Q: What is the target, and where does the binder sit?

A: It is an adhesin from Jiulongibacter sediminis, possibly a single domain. The site spans several strands, a helix and nearby loops. Every structure and binding effect described here is a computational prediction, not a measurement.

Q: The target sequence is: MVSFTETAKKKILEALSQPGISESYALRLGLSGGACAGKYIIGFDQKAADDDKYFIDGIPVIIAKKHLMYLMGKKVDYKTENNESFFGIE

The starting 94-residue minibinder is: GPKRPLDVRMFVTLPSDPSARNEIEVLLIFENSKGRERRLTAIATVNPADPEAVEIRLLSVEGEGEEEDEEVRELIRRALEIGRNIARVFLSPN

Predicted starting complex, target first:
Amino acid sequence: MVSFTETAKKKILEALSQPGISESYALRLGLSGGACAGKYIIGFDQKAADDDKYFIDGIPVIIAKKHLMYLMGKKVDYKTENNESFFGIE
Amino acid sequence: GPKRPLDVRMFVTLPSDPSARNEIEVLLIFENSKGRERRLTAIATVNPADPEAVEIRLLSVEGEGEEEDEEVRELIRRALEIGRNIARVFLSPN
């Protein structure tokens, strides 16, 4: 299943706690659509019928069923390099 | 409080261009009180003069109605505030 580093977990939980994000939201992990080279998507969304919901390291996570096989075993990290910060999925 | 949080869907695309690492594209999707969907596309960037400050620039607004009435204007303002707060979390080094 997907795993999270401590830095990624902290950033995601902080984002989920921001004003305006309802309690029904979870972290959506996915892939962007078919015409483009696959890009990972990190975002916030509500569960839909074609999603499965997980609770991983205290994080509510939703993943569309069709995306799950491409996310299995991936690690989400939050890195800071050269004064720039970003999420990576590898 | 008496005002519920804005119900919003947000998508953040990971940068595919190394020169754009300090930029995040944010898609925000929300509905007004009548259930009409609006979609905002914005770019959030770190202010070079203040690394903890995040600027957000609206690129487009799509959905019902071209003219902005007071309700739509308020929803756009709130949605952009949410986007800025999230982008600050994602772009902040700490």

How do they meet?

A: The binder's first strand pairs with target Ile42 and Phe44, while its helix rests against target Ala15 and Gln18.

Q: Which way does binding move with the binder mutation Ser92Asn?

A: This loop serine's backbone hydrogen-bonds to target Lys11, Tyr78 and Ser85. Predicted binding moves upward, making this candidate the reference to build on. Asn92 keeps only the Lys11 bond and the strand pairing rearranges, which doesn't clearly explain the gain.

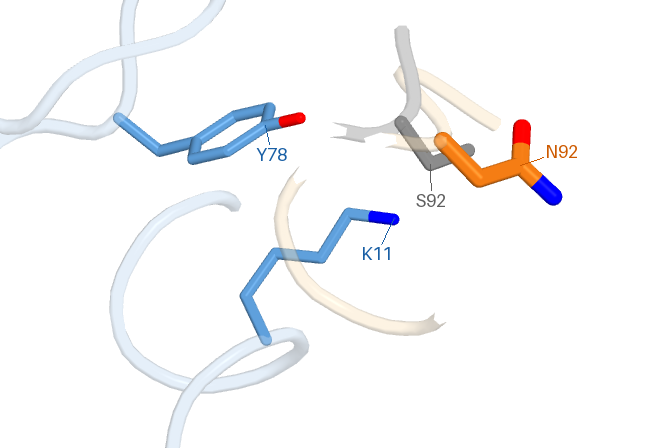
Ser92Asn near target Lys11 and Tyr78, with the old side chain gray, the new orange and target residues blue. The close-ups each come from a single predicted structure, whose polar contacts are dashed; a bond that most other predictions lack is treated as absent in the text.

Q: Do Met10Tyr, Pro15Phe and Val89Asn together enhance binding?

A: Strand residue Met10 touches target Tyr25, loop residue Pro15 meets target Phe86 and Phe87, and helical Val89 lies against the target helix. No, they sharply reduce predicted binding. Tyr10 adds target Ile21, Phe15 moves to target Lys39, and Asn89 loses the helix packing. Two backbone pairings also disappear, so the blame may be shared.

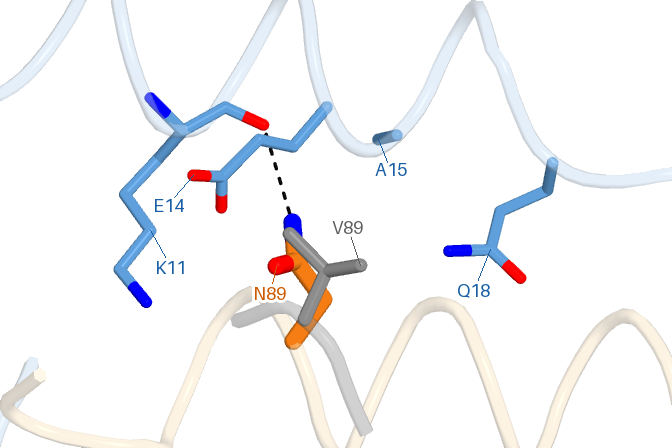
Val89Asn near target Lys11, Glu14, Ala15 and Gln18.

Q: Is Ser16Asp a poorer binder than the reference?

A: This loop serine hydrogen-bonds to the backbone of target Tyr40. No, the candidate is predicted to bind better and becomes the reference. Asp16 forms a salt bridge with target Lys39. Charge pairing may help, though the pose also shifts.

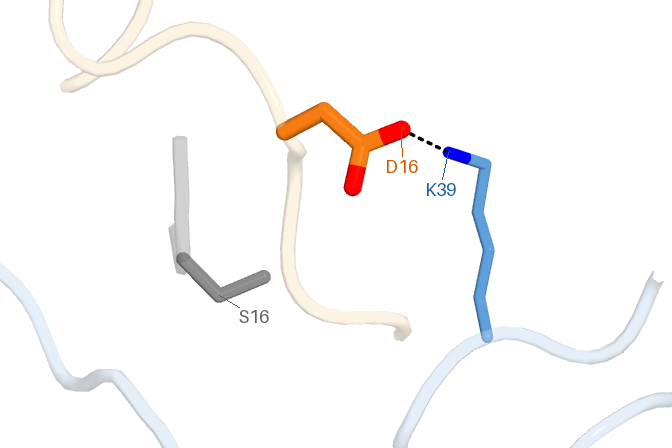
Ser16Asp near target Lys39.

Q: Does Met10Val favour or disfavour binding?

A: Met10 now pairs with the backbone of target Phe44. The mutation disfavours predicted binding. Val10 keeps that bond, but binder Leu14 loses its hold on target Tyr40, suggesting an indirect cost.

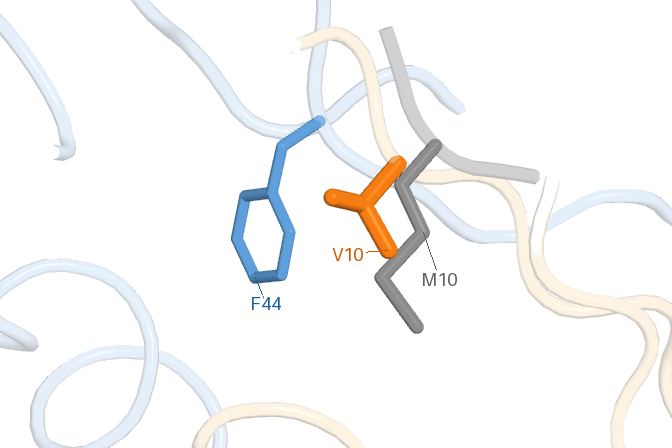
Met10Val near target Phe44.

Q: Before I order Asn32Asp, does it hurt binding?

A: Asn32, on the binder's second strand, has no lasting target contact. The prediction is essentially neutral, so the reference stays. Asp32 makes no lasting contact either, and binder Asp16 loses its salt bridge, suggesting that bridge is dispensable.

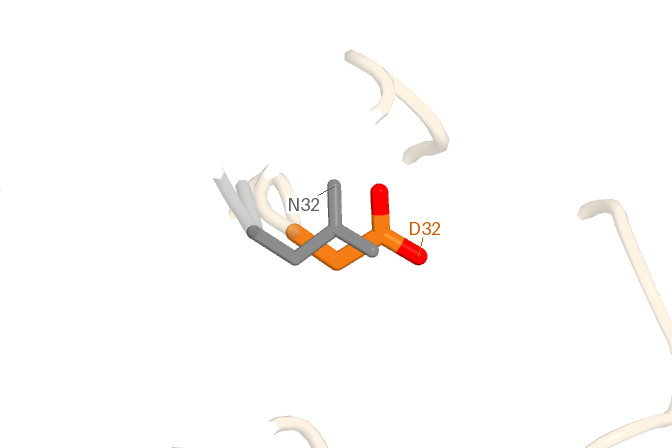
Asn32Asp, with no target residue close enough to draw.

Q: Where does binding go with Asp7Glu, Phe90Gly and Leu91Phe?

A: Helical Phe90 nestles among target Ala15, Phe44, Phe86 and Phe87, while its neighbour Leu91 and loop residue Asp7 only graze the target. Predicted binding falls steeply, with no reliable pose. Losing the Phe90 ring is a plausible cause, though not isolated here.

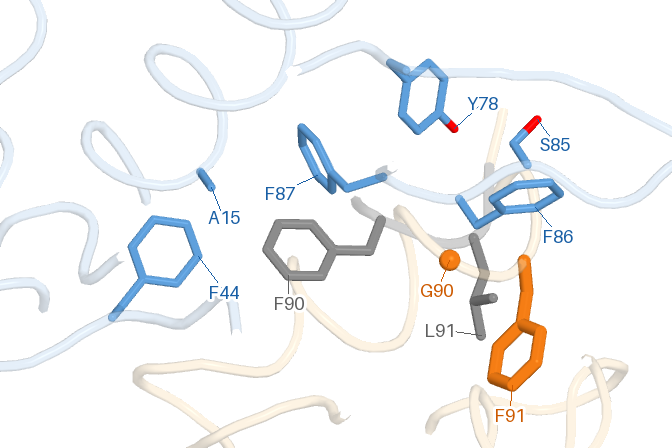
Phe90Gly and Leu91Phe near target Phe44, Tyr78, Phe86 and Phe87.

Q: Do Val8Ile, Asp16Leu and Val89Pro enhance binding?

A: Loop residue Val8 bonds through its backbone to target Tyr25, Asp16 pairs with target Lys39, and Val89 touches target Glu14, Ala15 and Gln18. No, modelled binding is greatly reduced, and the placement is uncertain. Proline may distort the helix, but any of the three could contribute.

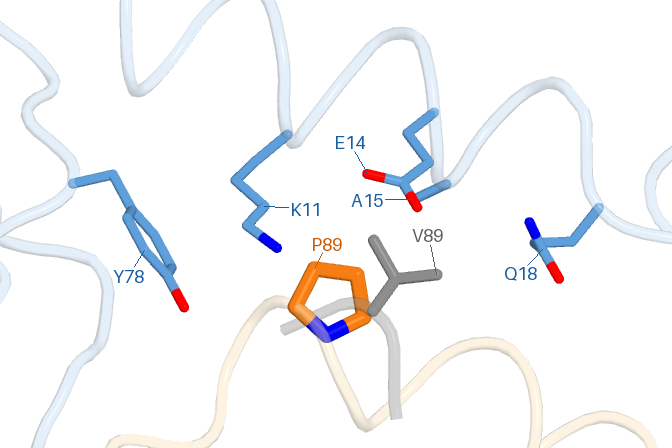
Val89Pro near target Lys11, Glu14, Ala15 and Gln18.

Q: Is Leu91Asn a poorer binder?

A: Leu91 brushes target Tyr78, Ser85 and Phe86. Yes, the candidate is predicted to be far poorer. Asn91 still grazes the first two, so the contacts don't explain so large a loss.

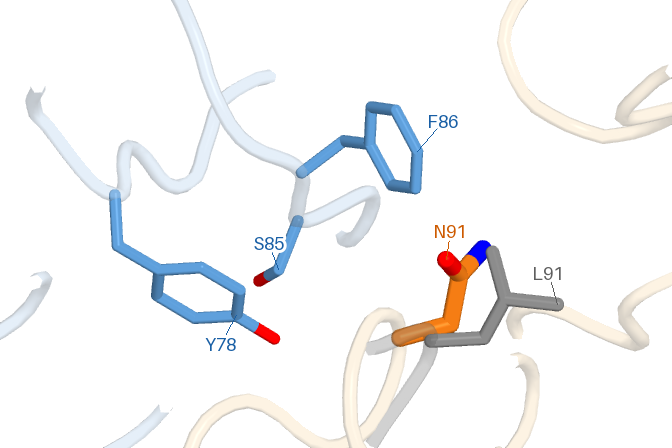
Leu91Asn near target Tyr78, Ser85 and Phe86.

Q: Is Asp16Trp favourable or unfavourable?

A: Asp16 bridges to target Lys39. The mutation disfavours computed binding. Trp16 leans on target Tyr40, while binder Leu14 loses packing against target Tyr40 and Phe86. The bulky ring may unsettle the loop.

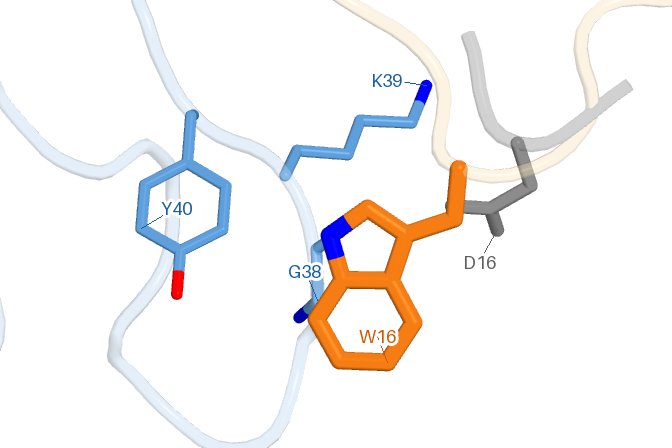
Asp16Trp near target Gly38, Lys39 and Tyr40.

Q: Would combining Asp16Tyr, Phe90Gln and Leu91Val hurt?

A: The original residues supply, respectively, the bridge to target Lys39, aromatic packing and glancing contacts. Yes, predicted binding suffers badly, and no dependable pose emerges. Polar glutamine probably suits the target's phenylalanines poorly, though its share is unknown.

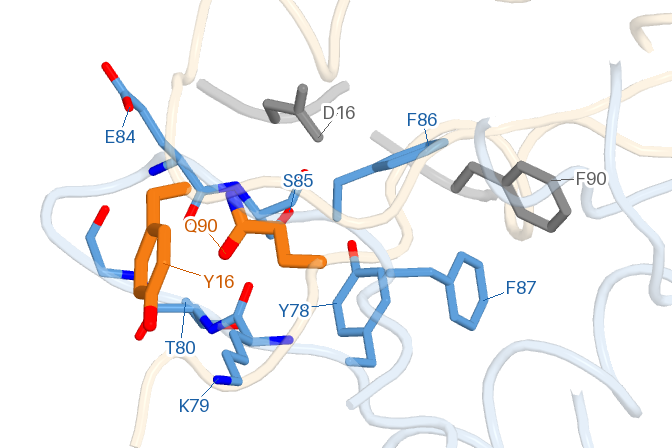
Phe90Gln and Asp16Tyr, with target Tyr78, Phe86 and Phe87 among the residues drawn.

Q: Which way does Phe90Asp alone move binding?

A: Phe90 sits against target Ala15, Phe44, Phe86 and Phe87. Predicted binding moves far downward, leaving no trustworthy pose. A small charged side chain likely can't replace a ring in this hydrophobic patch.

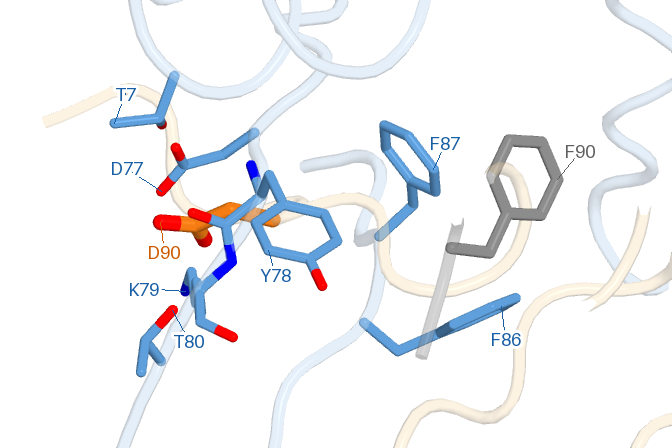
Phe90Asp near target Tyr78, Phe86 and Phe87.

Q: Do Ile24Ala, Val89Phe and Phe90Tyr improve binding?

A: Ile24, on the second strand, touches target Phe86, Val89 the target helix, and Phe90 the aromatic patch. No, expected binding drops greatly, without a reliable placement. Lost packing, crowding or a buried hydroxyl could each be responsible.

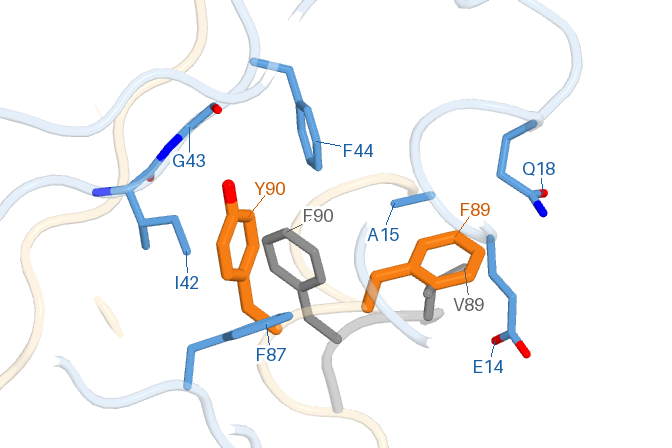
Phe90Tyr and Val89Phe near target Ala15, Gln18, Phe44 and Phe87.

Q: Is the candidate with Val8Ile, Met10Lys and Ile24Leu poorer than the reference?

A: The original residues contact target Tyr25, Phe44 and Phe86, respectively. Yes, it is predicted to be much poorer. Ile8 keeps its backbone bond, but Lys10 loses strand pairing and Leu24 loses steady contact. Both losses may matter.

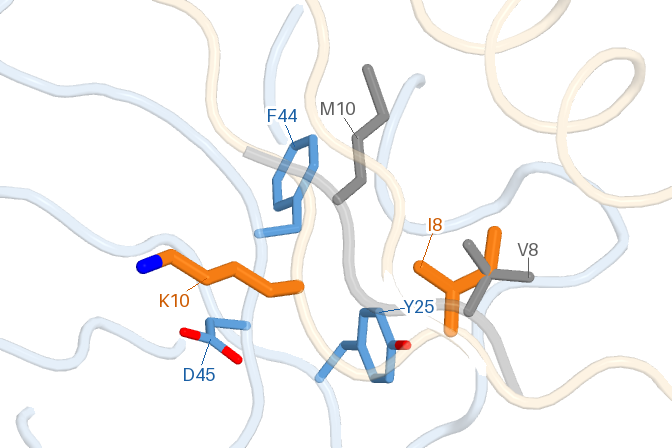
Met10Lys and Val8Ile near target Tyr25, Phe44 and Asp45.

Q: Does Asn85Tyr work for or against binding?

A: Helical Asn85 lightly touches target Gln18. The mutation works strongly against predicted binding. Tyr85 rests on target Gln18 and Pro19, but binder Val12 and Leu14 lose target Phe86. Accommodating the ring may disturb packing elsewhere.

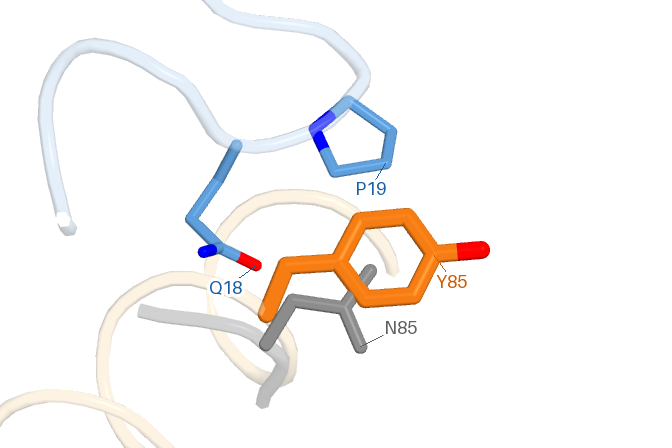
Asn85Tyr near target Gln18 and Pro19.

Q: Before Arg9Gln, Pro15Leu and Ile82Glu go on the order sheet, do they hurt?

A: Strand residue Arg9 forms a salt bridge with target Asp45, Pro15 touches target Phe86, and helical Ile82 meets target Gly20. Yes, modelled binding suffers. In a shifted pose, Gln9 bonds to target Tyr25, Leu15 settles around target Ile42, and Glu82 stays against Gly20. The new contacts apparently don't repay the lost bridge and strand pairings.

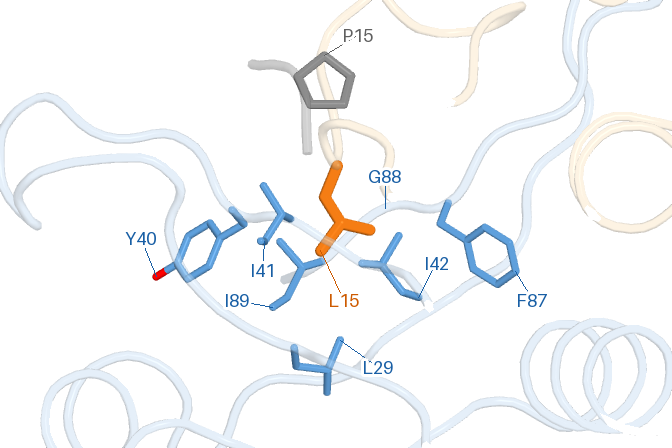
Pro15Leu near target Tyr40, Ile42, Phe87 and Ile89.

Q: In which direction does Ile86Asn take binding?

A: Helical Ile86 lies against target Ala15, Gln18, Ile21 and Phe44. Predicted binding goes sharply downward, and the pose is uncertain. This largely hydrophobic surface probably needs a nonpolar partner.

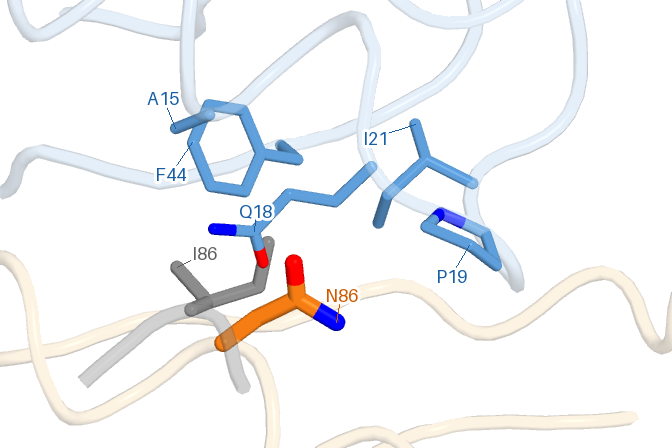
Ile86Asn near target Ala15, Gln18, Ile21 and Phe44.

Q: Does Thr13Ala enhance binding?

A: Thr13, on the first strand, touches target Lys39. No, it reduces predicted binding. Ala13 has no lasting contact, and binder Val12, Leu14 and Ile24 lose target Phe86. Threonine's branched side chain may help keep the strand in shape.

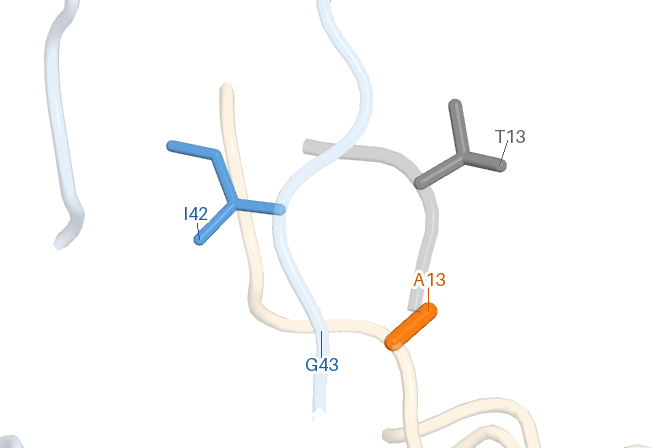
Thr13Ala near target Ile42 and Gly43.

Q: Do Met10Val, Asn32Asp and Leu91Asn together make a poorer binder?

A: Met10 pairs with target Phe44, Asn32 has no steady partner, and Leu91 skims the target. No, this candidate is predicted to bind better and becomes the reference, although separately the mutations are worse, neutral and far worse. Their own contacts change little. Binder Asp7, Val8 and Arg9 gain contacts with target Ser22, Gly20 and Tyr25, respectively, while the Asp16 bridge disappears. That rearrangement may help, but the contacts don't explain why it takes the combination.

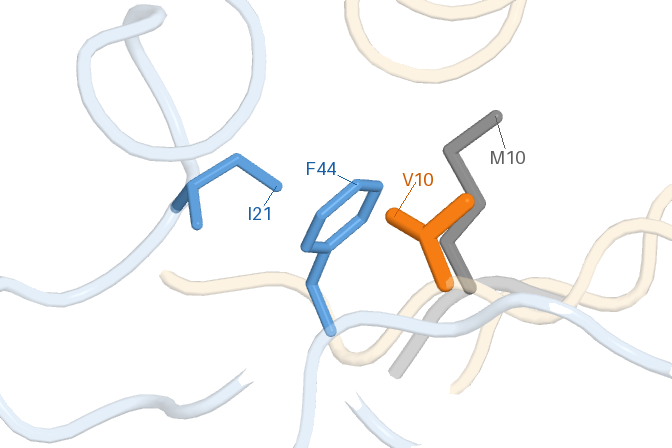
Met10Val near target Ile21 and Phe44.

Q: Which design is best overall?

A: That candidate, carrying Met10Val, Ser16Asp, Asn32Asp, Leu91Asn and Ser92Asn. It has a confidently modelled interface and is predicted to bind far better than the start.

Its sequence is: GPKRPLDVRVFVTLPDDPSARNEIEVLLIFEDSKGRERRLTAIATVNPADPEAVEIRLLSVEGEGEEEDEEVRELIRRALEIGRNIARVFNNPN

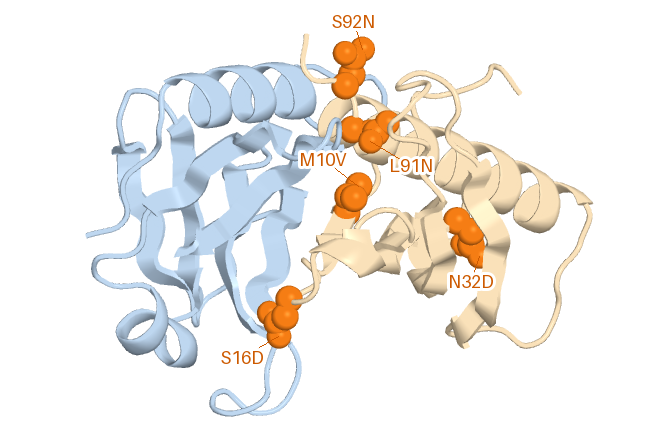
The final complex, with the target pale blue, the binder pale orange and side chains that differ from the start as orange spheres.

Q: What does this target want from a binder?

A: The predictions favour backbone pairing from binder positions 10, 12 and 14 to target Phe44, Ile42 and Tyr40. Along that stretch they favour threonine at 13 and aspartate at 16, although the latter's salt bridge needn't persist. The best design also keeps positive Arg9 against target Asp45, and hydrophobic Leu14 and Ile24 against target Phe86.

On the binder helix, they favour nonpolar Ile86 and aromatic Phe90 against the target's hydrophobic surface, with asparagine at 92 just beyond. Compact Val89 seems worth keeping, though it is never changed alone. They disfavour polar replacements at 86 and 90 and bulky rings at 16 and 85. Val10 and Asn91 are favoured only in the combination with Asp32, so combinations need judging in their own right.